User: My target is anaphase-promoting complex subunit 2 from Mesangiospermae: MIDSSKTSVYGGSCEELLVGDEEGERCVASIEDQIRIEMTIYEKFIMGMLTNFGSMALDRIHNTLKMFCVADPTYDKSLQQLQSFLSGLVSEEKLELRDGMYFLKK
The starting design is a 94-residue minibinder: SPEEEEERIEELIEFYKFILERIKIYIRRFKEVGKDDPGRLRRYYRLLFMLDFAQEIVKGIEKRADNEEIRELAELFKEVIEEIEELVYEYENQ

Here is the predicted structure of the unmutated complex.
């Protein structure tokens, strides 16, 4: 059972183990790898949402991530952090931003 | 390209499966929590969110896919929608 009733320990259940088969001990690489994993999870979720709904505003994407990405890992980004991440996807031509709505780039 | 289309369909299927499993967890948790739990109102609002979101998922599926696995997922979403509707009704009439 996934523990969706997490209470006062906001970071406790969202800490993912680094699943490196040969990752080694480079602290900097480990931190960057963890960020990349988090970005990959959110990116795939966002792509699925946009595929199904066609387009979504920043606030809606944010609220949906908050609702569904609760325990493994917990989505704890601010709206500004999400906006920065989405802007990166637009720059990578994975998304388009038109009139405050994000679309999948064809 | 056919490869890009197939990969996008596979990603969409993974997305639906993820959402469906998360909804089932929320349903189970709601049933397990006692009626005197101080967080029960918050869980009720989460069920309402899940209900609305699942209904939108089904609408999205009906507009797009001929994929058999996606159609099967739509039926599963309809099942959890019915289950949530029952829980919502019981909560509102307790």
């Amino acid at each position: 059972m996934i523990d969706s009733s997490k209470t006062s320990v906001y970071g406790g259940s969202c800490e993912e183990l680094l699943v490196g088969d040969e990752e080694g001990e480079r602290c900097v690489a480990s931190i960057e790898d963890q960020i990349r994993i988090e970005m990959t999870i959110y990116e795939k979720f966002i792509m699925g949402m946009l595929t199904n709904f066609g387009s979504m505003a920043l606030d809606r994407i944010h609220n949906t991530l908050k609702m569904f990405c609760v325990a493994d890992p917990t989505y704890d980004k601010s709206l500004q952090q999400l906006q920065s991440f989405l802007s990166g996807l637009v720059s990578e031509e994975k998304l388009e931003l038109r009139d405050g709505m994000y679309f999948l780039k064809k | 390209s056919p490869e890009e289309e197939e990969e996008r369909i596979e990603e969409l299927i993974e997305f639906y499966k993820f959402i469906l499993e998360r909804i089932k967890i929320y349903i189970r948790r709601f049933k397990e929590v006692g009626k005197d739990d101080p967080g029960r109102l918050r869980r009720y609002y989460r069920l309402l969110f899940m209900l609305d979101f699942a209904q939108e998922i089904v609408k999205g599926i009906e507009k797009r896919a001929d994929n058999e696995e996606i159609r099967e997922l739509a039926e599963l979403f309809k099942e959890v929608i019915e289950e949530i509707e029952e829980l919502v009704y019981e909560y509102e009439n307790q």
How does it sit?

Expert: Its first two helices lie against a largely helical target surface. On helix 1, F15, F18 and I19 gather around target F45, while Y16 hydrogen-bonds to target N52. On helix 2, F49 and M50 cover target M67 and F68, and binder F53 meets target F53, T64 and F68. All structures and outcomes here are computed rather than measured, with each effect drawn from a comparison of predicted interfaces.

User: What does R8Q/F49L do?

Expert: It is expected to hurt. Leucine at 49 keeps target M67 but no longer reaches F68, and binder R46 also slips off M67. On helix 1, Q8 gives up a faint touch on target T51. The starting design remains the parent sequence.

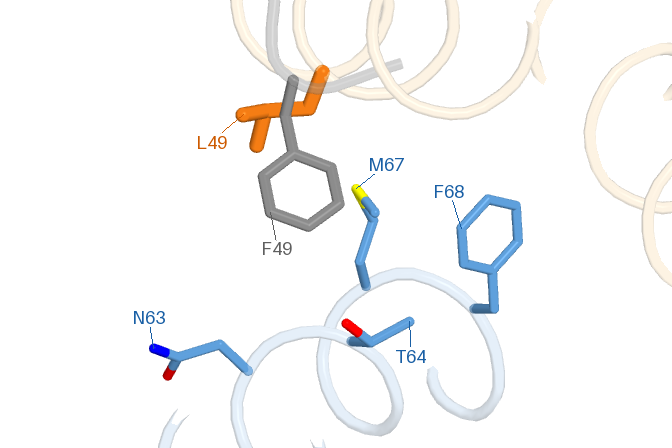
F49L is shown with the old side chain gray, the new one orange, and target N63, T64, M67 and F68 blue. In every panel, a dashed line is a polar contact in that particular model; the description keeps to bonds found in a majority of the models.

User: How about F18Y/R22W/F49M?

Expert: The calculation disfavors it. Y18 still rests on target F45, while W22 spreads over target F68, V70 and A71 but loses arginine's hydrogen bond to the F68 backbone. M49 brings the same losses as leucine, so phenylalanine may fit better there, although neither candidate isolates that position.

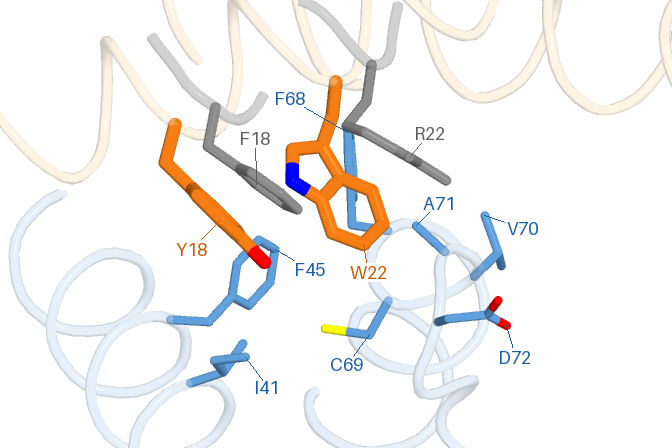
R22W and F18Y appear with target residues including F45, F68, V70 and A71.

User: And I19V/E56D/I57T?

Expert: This candidate is expected to help. On helix 2, the shorter D56 forms a salt bridge with target R60, while T57 only grazes target N52 and F53. V19 keeps target F45 and F68, and F68 gains binder F18 as a partner while losing F49. The charge pair may contribute, but all three mutations enter the parent sequence together.

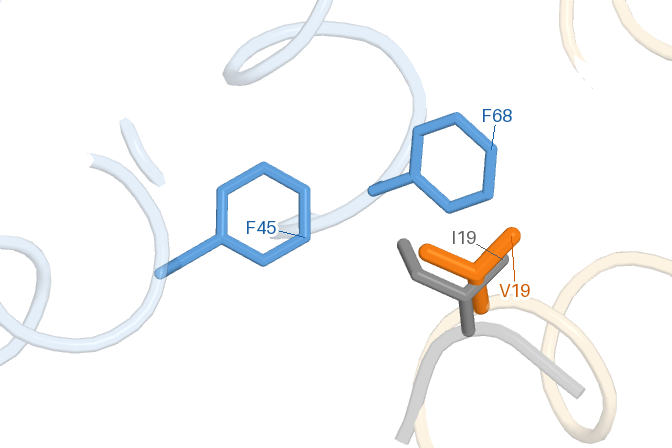
I19V is shown beside target F45 and F68.

User: From there, what about F49Y/F53Q/T57L on helix 2?

Expert: It is disfavored. Y49 hydrogen-bonds to target T64, Q53 to target R60, and L57 lies against target N52 and F53. However, binder position 53 stops packing against target F53 and T64. The new polar bonds probably cannot repay the loss of that aromatic ring.

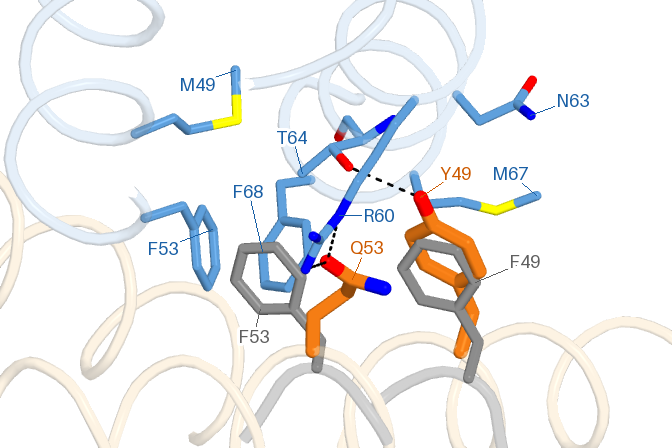
F49Y and F53Q appear with target residues including F53, R60, T64 and F68.

User: How does F18K/I61M/K63N fare?

Expert: The calculation favors it, so it becomes the parent sequence. K18 lies against target F45 and C69, plausibly using its hydrocarbon stem. On helix 2, M61 only brushes target N52, and N63 has no lasting contact. Binder R22 and F49 pick up target V70 and N63, respectively, but R22 and Y26 lose hydrogen bonds to the target backbone, leaving no clear cause.

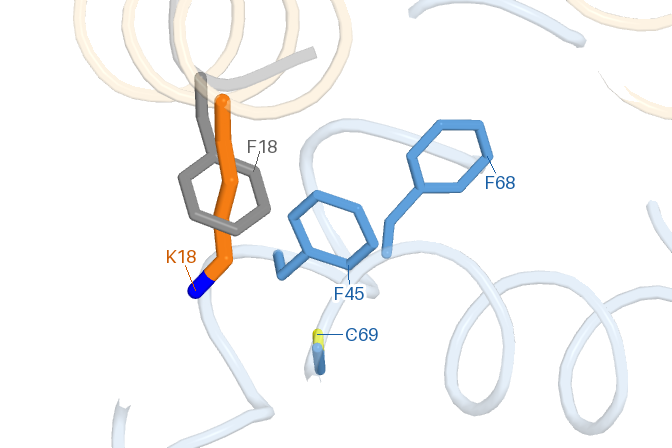
F18K is shown with target F45, F68 and C69.

User: What happens with R46L/F53W?

Expert: It is expected to hurt badly. L46 meets target M67 as arginine does, but W53 loses target F68 while keeping target F53 and T64. Tryptophan may be too bulky to settle where phenylalanine does.

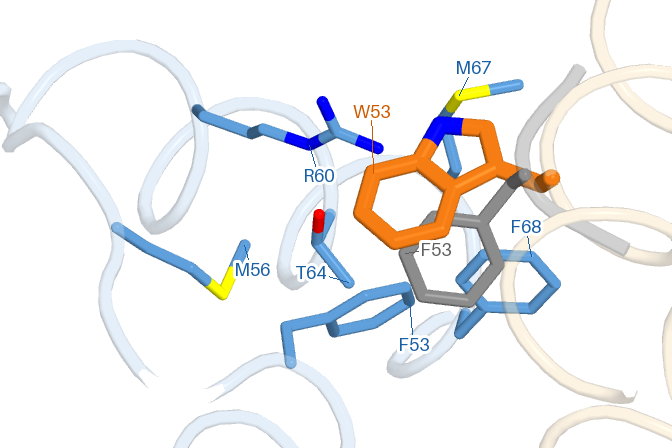
F53W appears among target residues including F53, T64 and F68.

User: And E21K/D36S/L41K?

Expert: Little change is expected, and the parent sequence stays. These positions, in helix 1, a loop and helix 2, have no stable contact with the target before or after mutation.

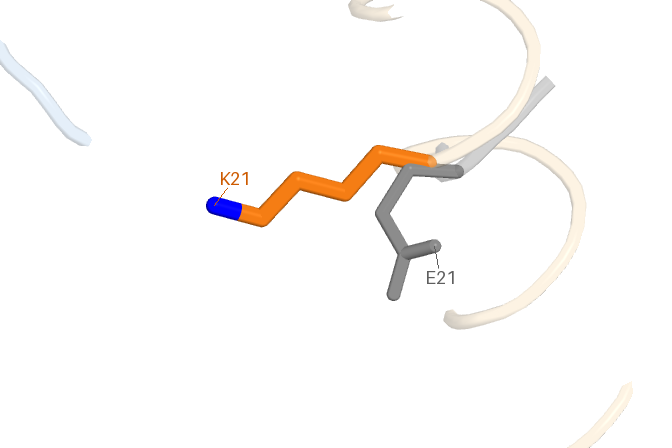
E21K is shown with no target residue near enough to draw.

User: What about R46A/R64Q/V88I?

Expert: This set is disfavored by the calculation. A46 scarcely reaches target M67, and Q64, at the end of helix 2, loses arginine's hydrogen bond to the backbone of target T51. Either loss could matter, whereas I88 on helix 3 lies outside the interface.

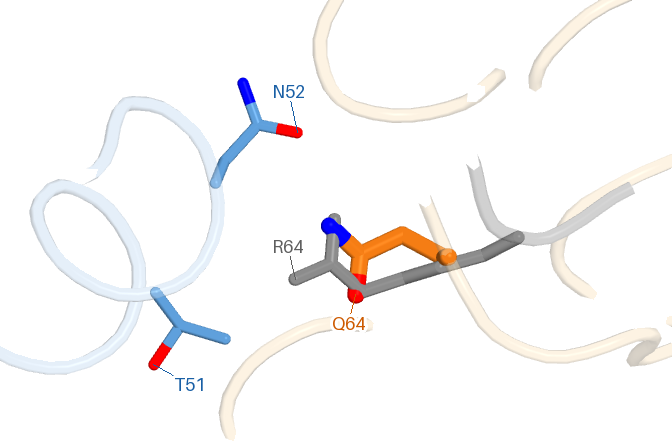
R64Q is shown beside target T51 and N52.

User: How does E5L/R8E/R64Q compare?

Expert: It is expected to hurt. L5 makes no lasting contact and E8 settles against target T51, but Q64 again drops the bond to that residue's backbone. Two disfavored candidates share R64Q, which suggests a role for the arginine without proving it.

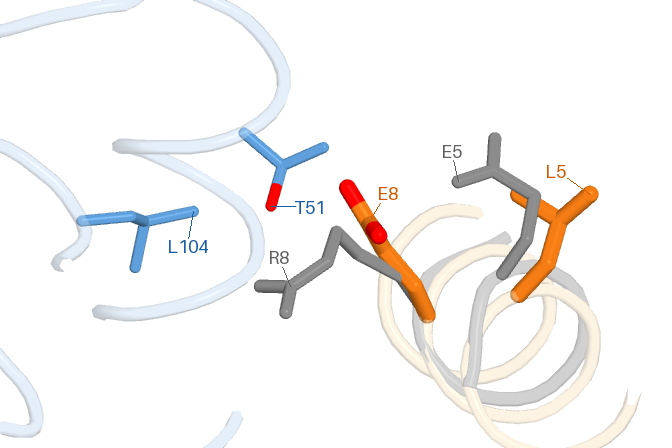
R8E and E5L appear with target T51 and L104.

User: What does E4M/M50I/F53S do?

Expert: The calculation strongly disfavors it. M4 stays clear of the target, and I50 keeps target M67 and F68. The small, polar S53 retains only target F68, probably leaving a gap where the ring meets target F53 and T64 in the parent sequence.

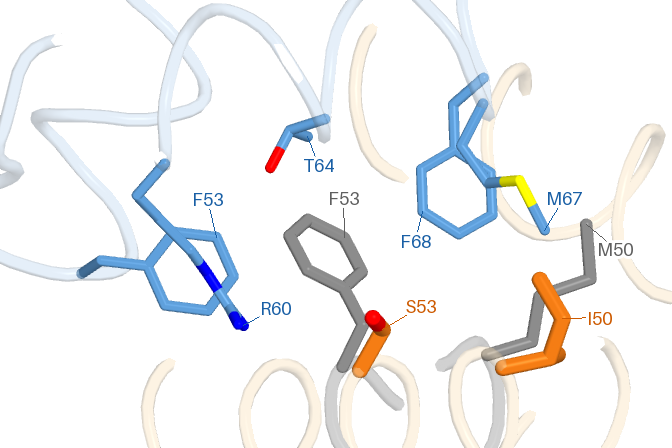
F53S and M50I are shown with target F53, R60, T64, M67 and F68.

User: And E11I/M50S?

Expert: This pair is expected to help, and both mutations join the parent sequence. On helix 1, I11 puts a hydrophobic side chain against target M47, which glutamate only skims. S50 largely withdraws from target M67 and F68, but binder Y26 and F49 now press on F68, and Y26 regains its bond to the M67 backbone. Serine may make room for those rings, though the two effects cannot be separated.

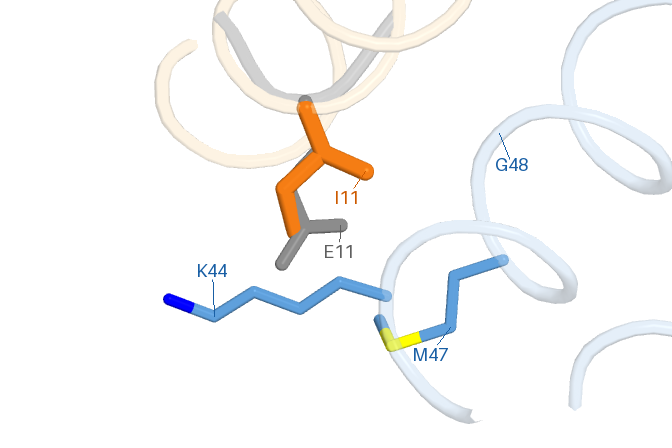
E11I appears beside target K44, M47 and G48.

User: What about Y26V/R46K/F53W?

Expert: It is heavily disfavored. On helix 1, V26 loses tyrosine's hydrogen bond and most of its contact with target M67 and F68. K46 keeps target M67, and W53 keeps all of phenylalanine's partners this time. Losing Y26 is the visible cost, although tryptophan may again fit poorly.

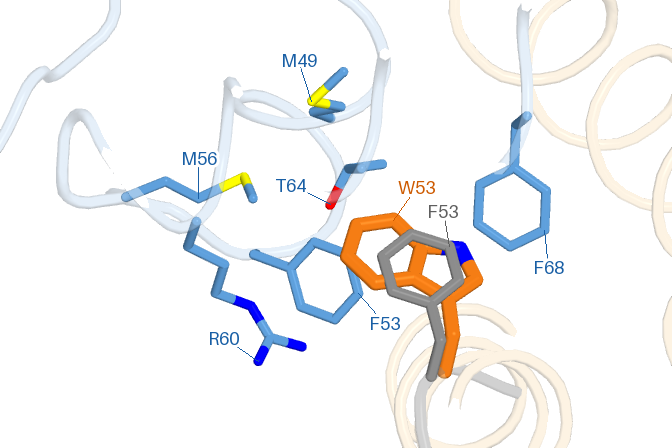
F53W is shown with target residues including M49, F53, T64 and F68.

User: How does R8D/Y16P/M61H fare?

Expert: Expect it to hurt a great deal. D8 leaves target L104, P16 loses tyrosine's hydrogen bond and packing with target N52, and H61 remains marginal. Proline also lacks the backbone NH that a helix needs, so it may distort helix 1, consistent with binder V19 coming off target F45.

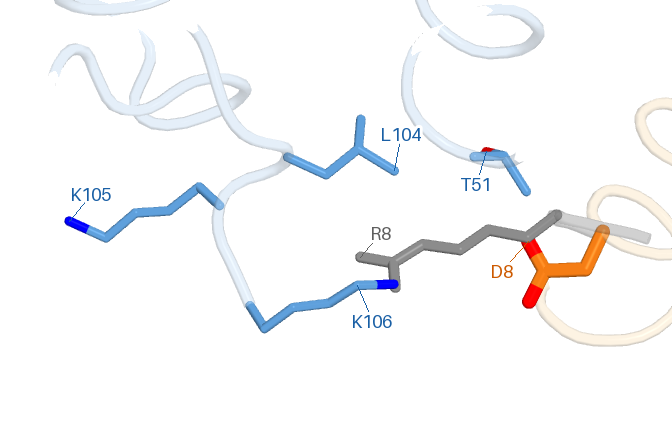
R8D appears with target T51, L104, K105 and K106.

User: And V19I/R29Q/D56E?

Expert: The calculation is about neutral, so nothing carries forward. I19 meets the same target F45 and F68, and position 29 stays out of contact. E56 loses the salt bridge to target R60, suggesting that this bridge is dispensable here.

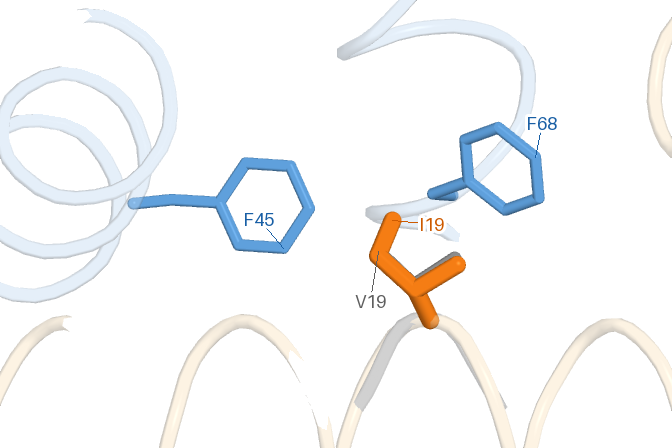
V19I is shown next to target F45 and F68.

User: What does L48V/A65P do?

Expert: It is expected to make little difference and is not kept. Neither position engages the target, though the binder's M61 backbone gains a hydrogen bond to target N52. This proline falls in a loop, where it is probably easier to accommodate.

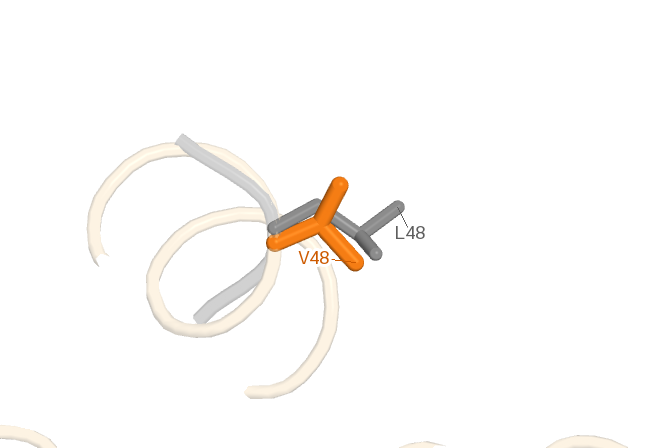
L48V is shown without any target residue in drawing range.

User: How about E4V/R8F?

Expert: It is neither favored nor disfavored, and the parent sequence stands. Near the start of helix 1, V4 loses a salt bridge to target K106, while F8 trades target L104 for M47. These changes may offset each other or simply matter little.

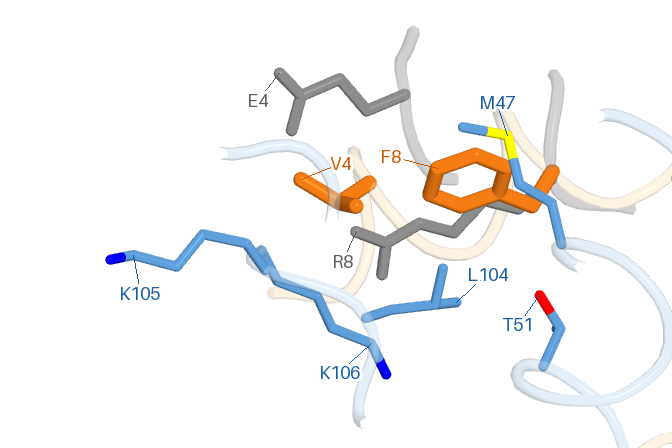
R8F and E4V appear with target residues including M47, L104 and K106.

User: And R46A/D56E?

Expert: No real change is expected, so it is not adopted. A46 mostly lets go of target M67, and binder D52 takes over the salt bridge to target R60 from position 56. This tolerance of R46A hints that R64Q is the costlier mutation in their shared candidate, though the parent sequences differ.

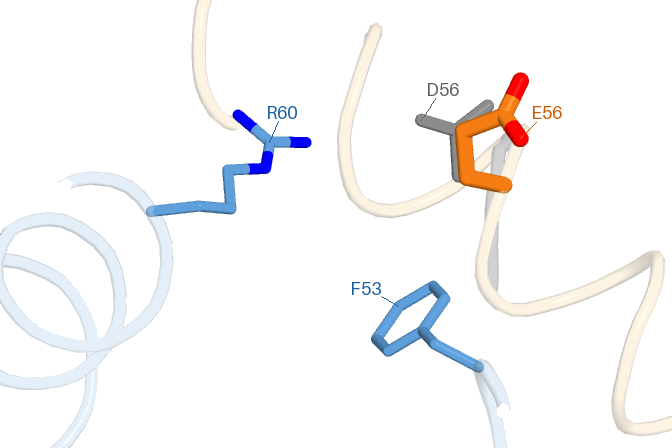
D56E is shown beside target F53 and R60.

User: Which design comes out best overall?

Expert: The one carrying E11I/F18K/I19V/M50S/E56D/I57T/I61M/K63N is strongly favored over the start, and its interface is predicted with confidence: SPEEEEERIEILIEFYKKVLERIKIYIRRFKEVGKDDPGRLRRYYRLLFSLDFAQDTVKGMENRADNEEIRELAELFKEVIEEIEELVYEYENQ

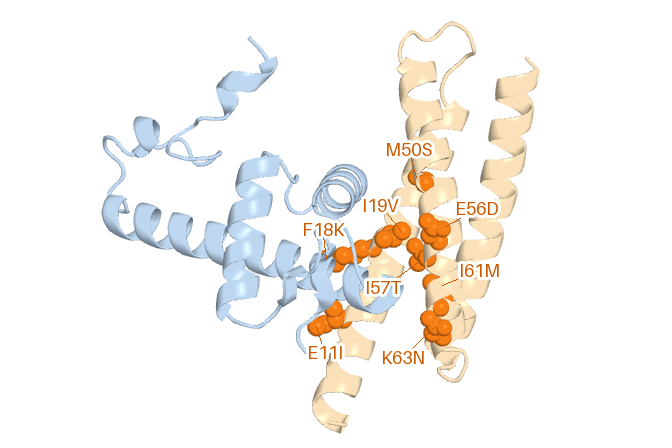
The whole final complex shows the target in pale blue, the binder in pale orange, and side chains that differ from the start as orange spheres.

User: So what does this target want from a binder?

Expert: The predictions favor a hydrophobic, aromatic face with polar contacts around it. On helix 1, that means I11 against target M47, L12 and F15 around target G48, and valine or isoleucine at 19 against target F45 and F68. Tyrosines at 16 and 26 combine packing with hydrogen bonds to target N52 and the M67 backbone. On helix 2, phenylalanines at 49 and 53 together cover target F53, T64, M67 and F68.

Lysine at 18 and serine at 50 suit this arrangement, while the salt bridges and binder R46 appear negotiable. The predictions argue against replacing binder F49 or F53, even with other aromatics, and against valine at 26, glutamine at 64 or proline within helix 1. Each of these preferences is inferred from mutations made in combination.